# Mutating a minibinder against a MYM-type domain

A surface that mixes hydrocarbon with charge poses a chemical problem: a binder must cover the nonpolar side chains without stranding polar groups away from water. The target here, a MYM-type domain-containing protein from a marine sediment metagenome, presented such a mixture on its strands, loops and helices. All structures and binding effects were evaluated in silico, and none was measured.

Target sequence: MTYCAWCGKDVKNHPKTWLWVDDNFNIITTYKGTRIPFCSEECKEQWKNTRWVDQCIVCGKTIKSEAPGNKEITRIINRYGIENKIIFYACADHKDRTEEIDSLIEEALEDICEAGIPQET

Starting binder, 88 residues: HKSSKELVKEMEDVMRKLARRDLKLYIFLKILIARARKAEGSILKQGVILKHAKEIIQKTLPLSDKDVKKFLSLFKQFLKAVEEELRQ

The two are predicted to dock like this:
């Protein structure tokens, strides 16, 4: 199954249009890059007009964080009087992996808490 | 003189390469940067934060790894930039 990289619509392995990107997520000609599929030219143009990227928390691929097809996962961490808001993303392909997403985030949060926070002395 | 915001972008470029090798490390590094951006880096001693980052990273990848080295270099610069920005 193939999902539009912007809106998340299933394109059933027949994207209407696409882009190629290199390892730094720069748009390139078709050679040795990754193909980014879209259901429409409108979705492709919206994707091109956004700049912020992130990694899918499930598969690690680079995605446009603003794409409405992503699942956005917000965590608020309250430790030692400091509140941190952290936003993770899952691509359309993996947005339903809720238990895996939660487990990965909780494991990483435990590792940071176990690293210790200096006490004021 | 790069700003803390510019350094986050450079770290994210390296982190994309690391995510393809170890996604769990990417998740950890994303959390680490978020905590450091909110003045936590300037409240906590930079050396302690950097040491903790190294300890956690080396559980998954060797510190001799060139992408790890590049990330840690940028992270050190980032902590310094955050501290300087908070003093103003």
């Amino acid at each position: 199954m193939t999902y539009c990289a912007w809106c998340g619509k299933d394109v059933k392995n027949h994207p209407k249009t696409w882009l190629w990107v290199d390892d730094n997520f720069n748009i390139i000609t078709t050679y040795k890059g990754t193909r980014i599929p879209f259901c429409s030219e409108e979705c492709k143009e919206q994707w091109k007009n956004t700049r912020w990227v992130d990694q899918c928390i499930v598969c690690g691929k680079t995605i446009k964080s603003e794409a409405p097809g992503n699942k956005e996962i917000t965590r608020i961490i309250n430790r030692y009087g400091i509140e941190n808001k952290i936003i993770f993303y899952a691509c359309a392909d993996h947005k339903d992996r809720t238990e895996e997403i939660d487990s990965l985030i909780e494991e990483a949060l435990e590792d940071i808490c176990e690293a210790g926070i200096p006490q004021e002395t | 003189h790069k700003s803390s915001k510019e350094l986050v972008k450079e770290m994210e470029d390296v982190m994309r390469k690391l995510a393809r090798r170890d996604l769990k490390l990417y998740i950890f590094l994303k959390i680490l940067i978020a905590r450091a951006r909110k003045a936590e880096g300037s409240i906590l001693k930079q050396g302690v934060i950097l040491k903790h980052a190294k300890e956690i990273i080396q559980k998954t990848l060797p510190l001799s790894d060139k992408d790890v080295k590049k990330f840690l270099s940028l992270f050190k610069q980032f902590l310094k930039a955050v501290e300087e920005e908070l003093r103003q």

Every mutation was in the binder. Each variant was built on and compared with the reference, the best design up to that point.

## R20E and Y26H

Binder R20, in helix 1, grazed target D23, while Y26, in helix 2, hydrogen-bonded to target D54 and lay against Q55. Scored against the target, the variant showed a predicted loss in affinity. It could not be placed reliably, and neither mutation could be singled out.

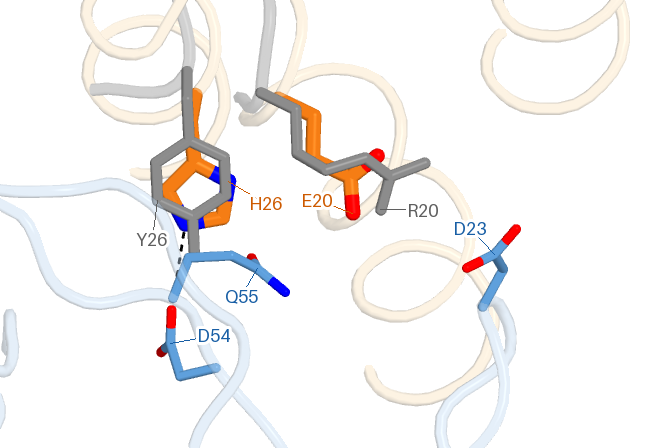
R20E and Y26H near target D23, D54 and Q55, with old side chains gray, new ones orange and target residues blue. Only one of the repeated predictions is pictured each time, with dashes for its possible hydrogen bonds; only those that persist from model to model count as bonds in the text.

## K24L

Binder K24, in helix 2, formed a salt bridge with target E107. My read on K24L was a large loss in predicted affinity. No dependable binding mode emerged. Leucine cannot pair with a carboxylate, so the bridge may have anchored the starting design.

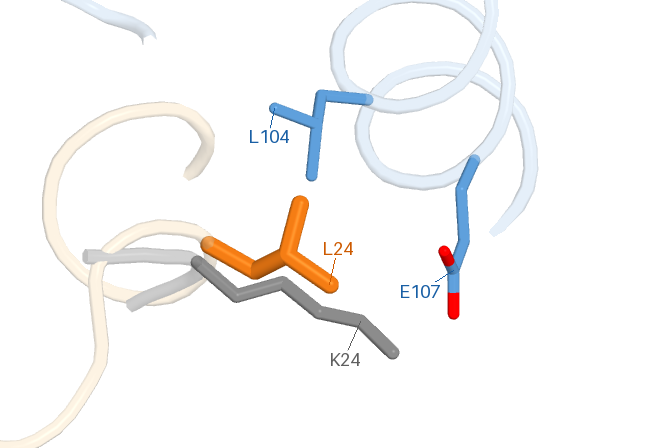
K24L overlaid on the reference pose, beside target L104 and E107.

## L23F, Y26W, K30I and V48A

Binder L23 touched target G60, Y26 met D54 and Q55, and V48 touched P118. Binder K30 paired with target D54, hydrogen-bonded to the I87 backbone and rested on F88. Together these mutations weakened the modelled interaction. The pose was uncertain, though losing both polar partners of target D54 was a plausible cause.

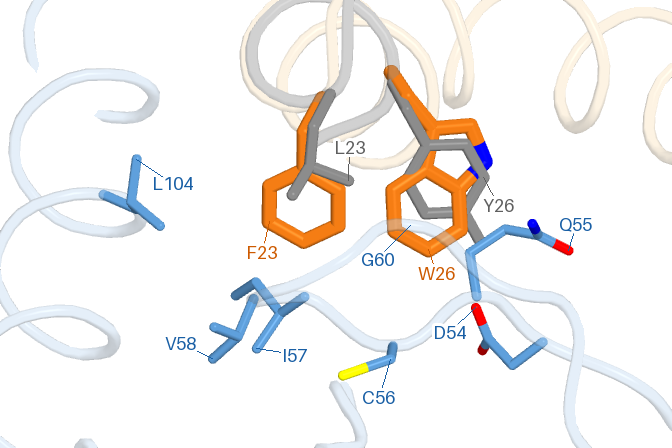
L23F and Y26W overlaid on the reference pose, near target D54, Q55 and G60.

## L23S, K24R, F28A and K30M

Binder L23, K24, F28 and K30, all in helix 2, contacted target G60, E107, I112 and D54, respectively. This variant gave a large predicted loss in affinity. It had no trustworthy pose, but smaller side chains at 23 and 28 and an uncharged one at 30 may have removed too much at once.

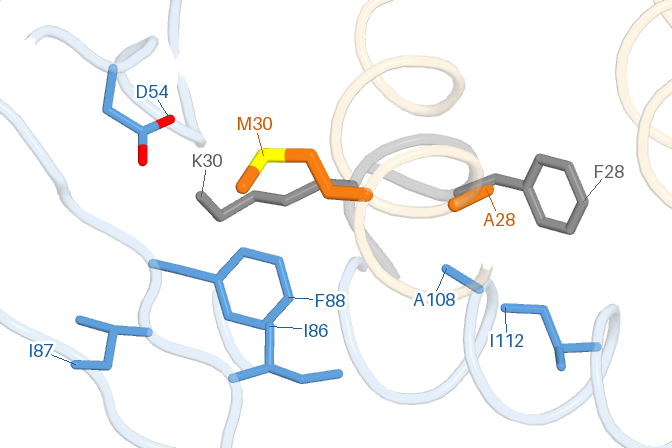
F28A and K30M overlaid on the reference pose, near target D54, F88 and I112.

## L23R and R35F

At opposite ends of helix 2, binder L23 touched target G60 and R35 touched I112. I read this pair as a large gain in predicted affinity, and it became the reference.

Binder R23 hydrogen-bonded to the backbone of target V58 and C59, while F35 nestled among target I77, R79, Y80, I82, N84 and I86. Binder L32 also reached target Y80, although K9 left W52. Arginine suits exposed backbone carbonyls and phenylalanine suits a largely nonpolar patch, so either could have contributed.

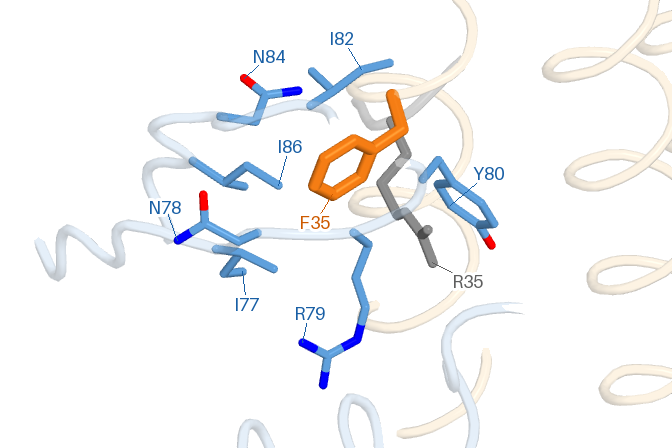
R35F among target I77, R79, Y80, I82, N84 and I86.

## L32I

Binder L32, in helix 2, lay against target Y80 and I112. The thing to know about L32I was that it left the modelled interaction about the same, so the reference stood. Isoleucine only brushed target Y80, suggesting that close packing here was dispensable.

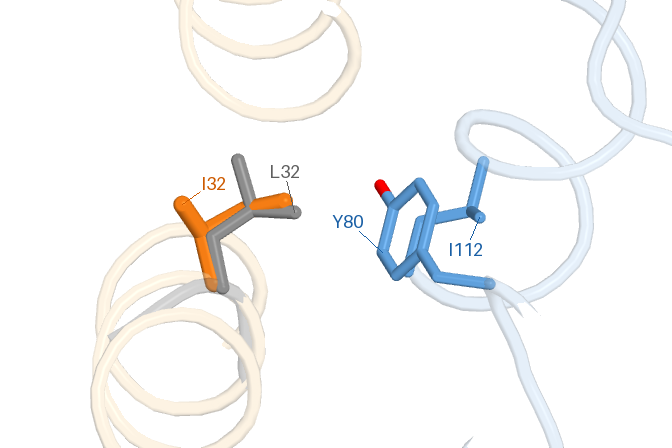
L32I beside target Y80 and I112.

## Y26F

Binder Y26 offered its hydroxyl to target D54 and packed against Q55. Variant Y26F showed essentially no change in predicted affinity and was set aside. Phenylalanine kept the Q55 contact without the hydrogen bond, so the hydroxyl apparently added little.

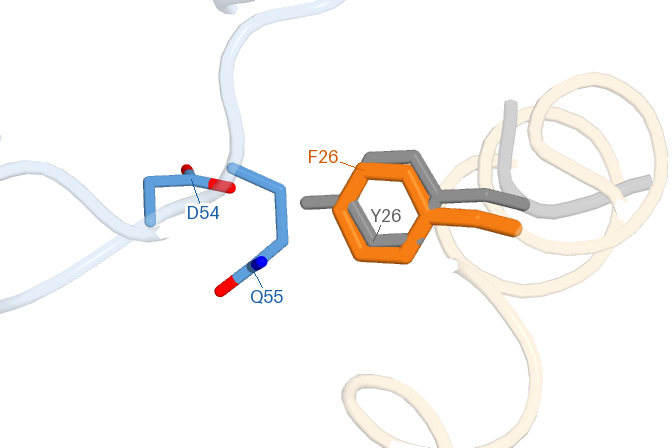
Y26F beside target D54 and Q55.

## Y26V

The same tyrosine, facing target D54 and Q55, next became valine. My reading was a predicted loss in affinity. Valine made no lasting target contact, and binder K24, L32 and A34 also lost contacts. This short, branched side chain probably could not reach target Q55, and it is less suited to a helix.

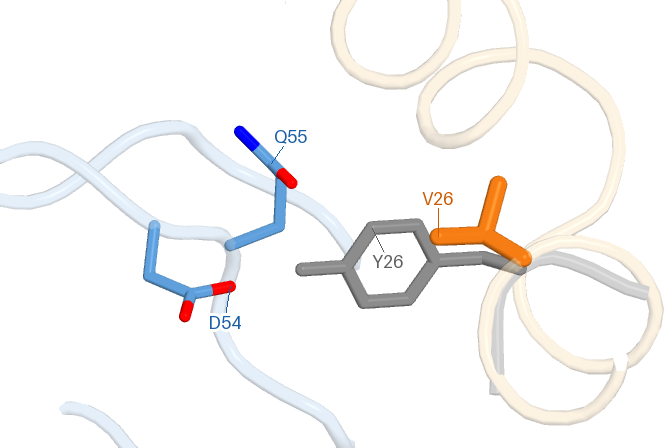
Y26V beside target D54 and Q55.

## I27G, F28L, K30F and I49K

Binder I27 sat among target I57, F88, L104 and A108. Binder F28 touched target I112, K30 paired with D54, and I49 touched Y80. These mutations greatly weakened the modelled interaction. No credible pose remained to apportion blame, but glycine at 27 would both empty a hydrophobic site and loosen helix 2.

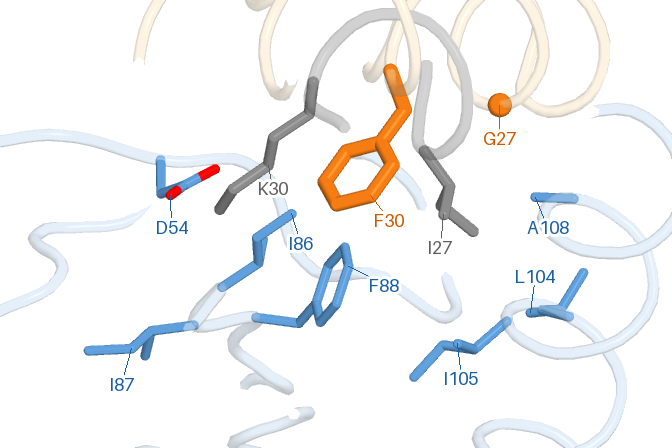
I27G and K30F overlaid on the reference pose, near target D54, F88, L104 and A108.

## Y26N and K30E

Binder Y26 and K30 both made polar contacts with target D54. Against the target, this variant came out about level in predicted affinity and was not kept. Binder N26 hydrogen-bonded to target Q55, while E30 put a negative charge near D54. The new bond may have offset the repulsion, but the K30 salt bridge was evidently not essential in this combination.

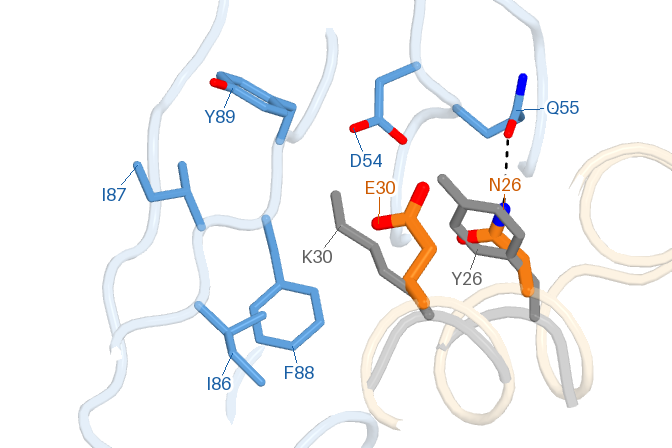
Y26N and K30E near target D54, Q55, I87 and F88.

## I49L

Binder I49, in helix 3, leaned on target Y80. I read I49L as no real difference in predicted affinity, and isoleucine stayed. Leucine lost steady contact with the target, suggesting that this position was peripheral.

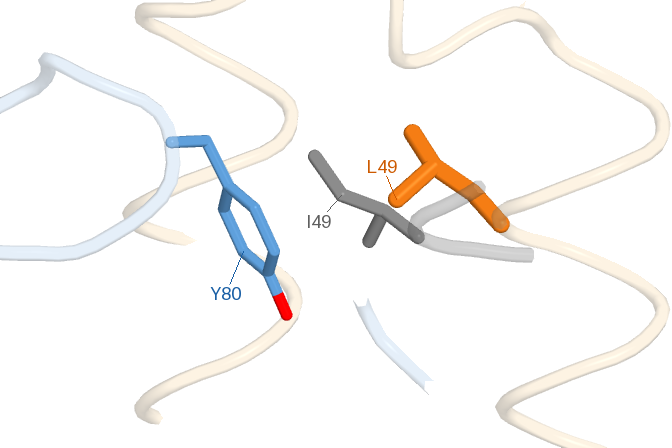
I49L beside target Y80.

## A39V

Binder A39, late in helix 2, just reached target I82. A39V left the modelled interaction much as it was and was not adopted. Valine packed against target I82 and I117, but binder L32, A34 and F35 each lost a contact, perhaps cancelling the benefit.

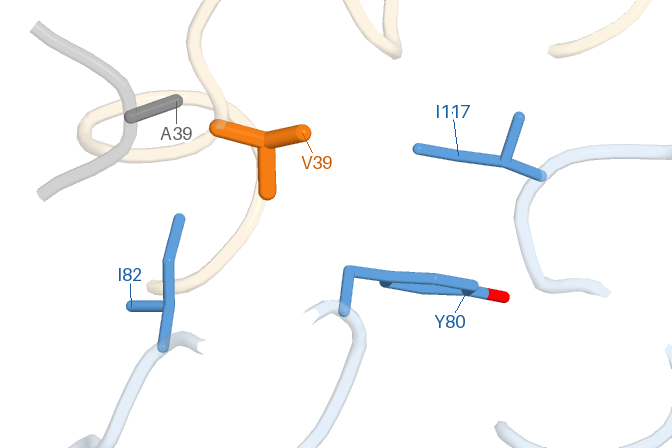
A39V near target Y80, I82 and I117.

## K38Y

Binder K38, in helix 2, lay across target I82 and N84 and hydrogen-bonded to the E83 backbone. Variant K38Y brought a predicted loss in affinity. Tyrosine kept the packing but lost the hydrogen bond, so a flexible, positive side chain probably fitted this strand better.

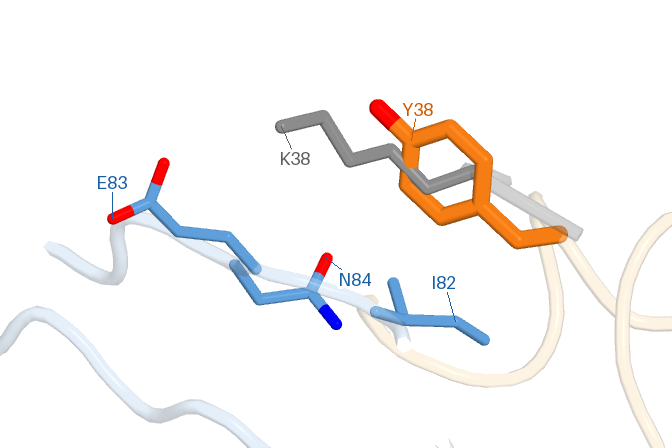
K38Y beside target I82, E83 and N84.

## K54L

Binder K54, in helix 3, had no persistent target contact. My read on K54L was a large predicted gain in affinity, making this the new reference. Leucine made no lasting contact either, and binder R16 and R23 lost some packing. The contacts did not explain the gain; stabilization of the binder's own fold was one possibility.

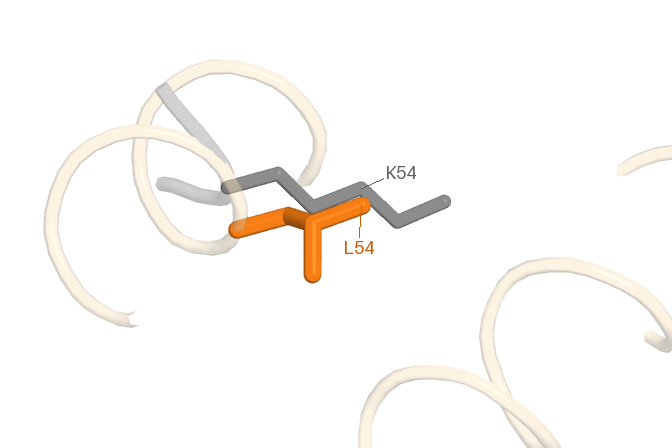
K54L, with no target residue close enough to draw.

## S42A

Binder S42, in the loop between helices 2 and 3, also lacked steady target contact. S42A sharply weakened the modelled interaction. Alanine remained out of contact, but helix 1 gained packing while binder F28 lost target A108 and D111. Serine often caps a helix, so removing its hydroxyl may have shifted the binder's geometry.

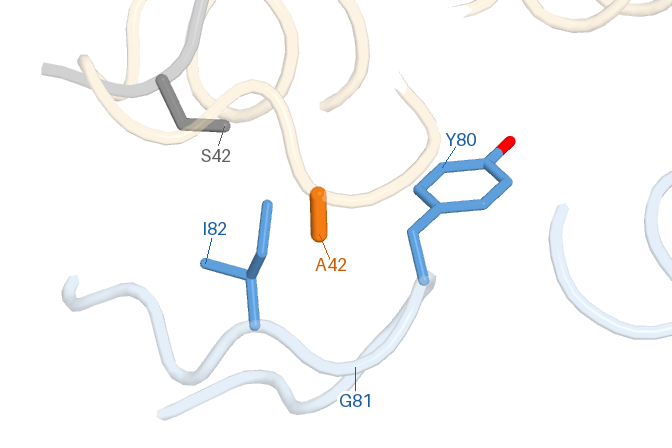
S42A near target Y80, G81 and I82, with the old binder overlaid on the new pose.

## A19G, Y26F, F28K and Q77E

Binder A19 grazed target Q55, Y26 hydrogen-bonded to D54 and the Q55 backbone, and F28 covered A108, D111 and I112. Binder Q77, in helix 4, had no stable target contact. This variant delivered a predicted gain in affinity and became the reference.

The binder's G19 backbone hydrogen-bonded to target Q55, F26 kept only its packing, and E77 stayed clear. Binder K28 preserved the old packing and added a salt bridge to target D111. Lysine's hydrocarbon stem and charged tip suit such a mixed patch, although no single mutation could be credited.

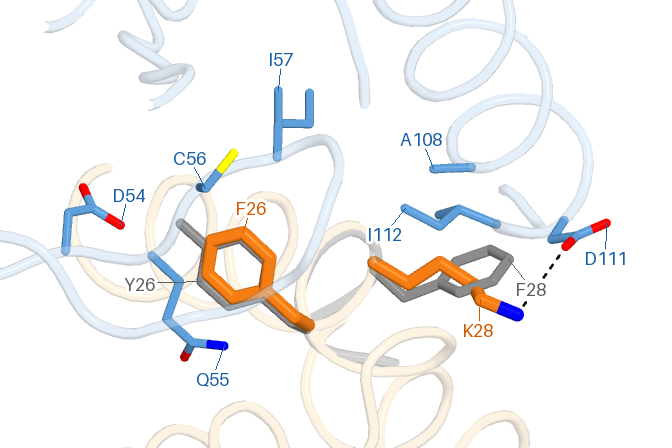
Y26F and F28K near target D54, Q55, A108, D111 and I112.

## R20P, K28L, A39G and K45V

Binder R20 brushed target Q55 and T62, K28 paired with D111, and A39 grazed I82. Binder K45, in helix 3, packed against target Y80 and I82 and hydrogen-bonded to the Y80 backbone. I read this set as a large loss in predicted affinity.

Binder L28 kept the packing without the salt bridge, and V45 lost the hydrogen bond and most of its contact. Proline and glycine also tend to destabilize helices, so several causes were plausible.

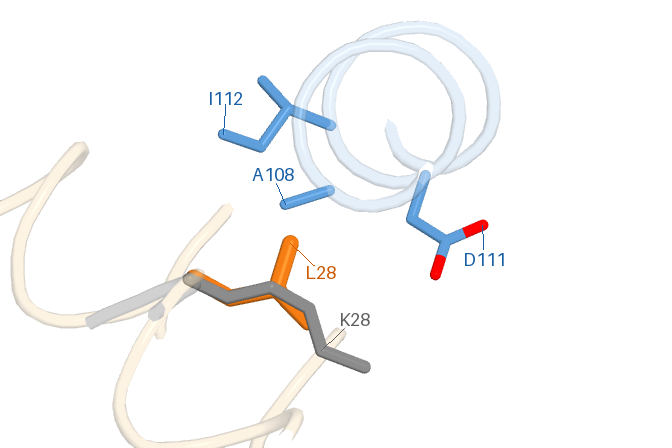
K28L beside target A108, D111 and I112.

## F35R

Binder F35 occupied the patch around target I77, Y80, I82 and I86. Restoring the original arginine weakened the modelled interaction. R35 only skimmed target R79, N84, L109 and I112. This single mutation isolated the value of phenylalanine, which probably covered the nonpolar surface better and avoided a positive charge near target R79.

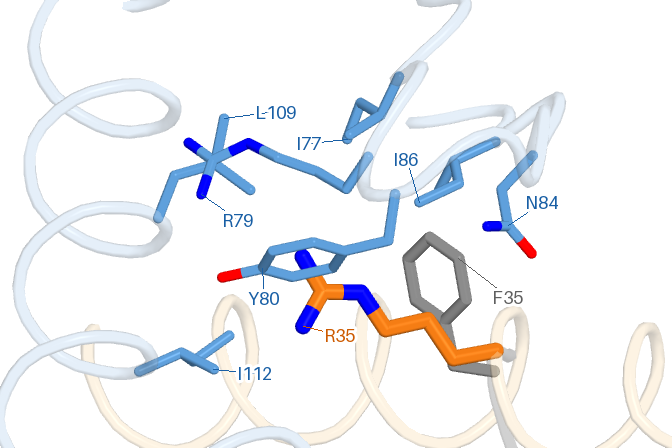
F35R near target I77, R79, Y80, N84 and I86.

## R20H

Binder R20 lightly touched target Q55 and T62. Variant R20H showed little change in predicted affinity, so arginine stayed. Histidine hydrogen-bonded to target Q55 and packed against it, but extra contacts at this edge apparently added little.

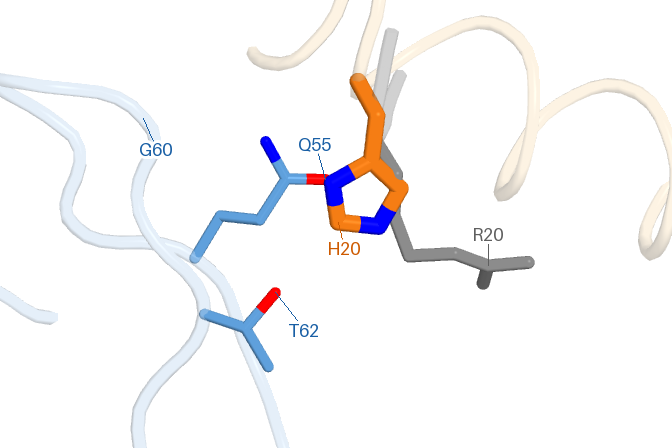
R20H near target Q55, G60 and T62.

## What the predictions favored

The best design carried A19G, L23R, Y26F, F28K, R35F, K54L and Q77E. Its interface was modelled with confidence, and its predicted binding was far better than the starting design's.

Final binder: HKSSKELVKEMEDVMRKLGRRDRKLFIKLKILIAFARKAEGSILKQGVILKHALEIIQKTLPLSDKDVKKFLSLFKEFLKAVEEELRQ

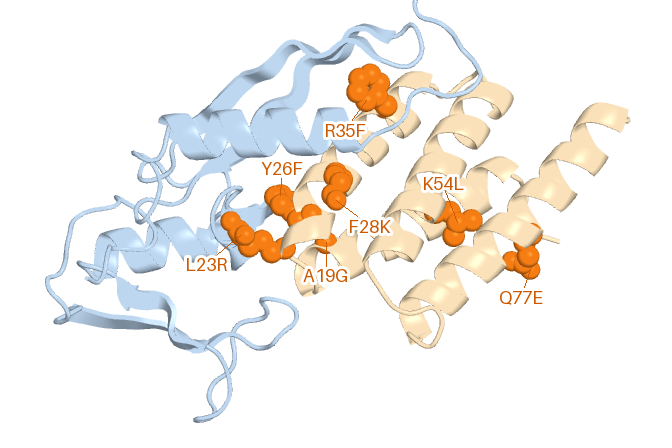
The final complex, with the target pale blue, the binder pale orange and the mutated side chains as orange spheres.

The predictions favored an interface carried by helix 2. Binder I27 and I31 supplied aliphatic packing against the target's I57, I86, F88, L104 and L109 region, and F35 supplied an aromatic ring beside Y80 and I82. Binder position 26 seemed to need enough reach to meet target Q55, but no hydroxyl.

Around this core, the best design used long, positive side chains: binder R23 at the target V58 backbone, K28 at D111, K38 near N84 and K45 at Y80. Most were never tested alone, and K30 at target D54 appeared replaceable in one combination. Away from the interface, the predictions favored binder S42 and L54.

The single mutations to avoid, in the backgrounds tested, were K24L, Y26V, F35R, K38Y and S42A. Combinations placing glycine at binder positions 27 or 39, or proline at 20, also fared poorly, while added contacts at the rim brought no predicted gain on their own.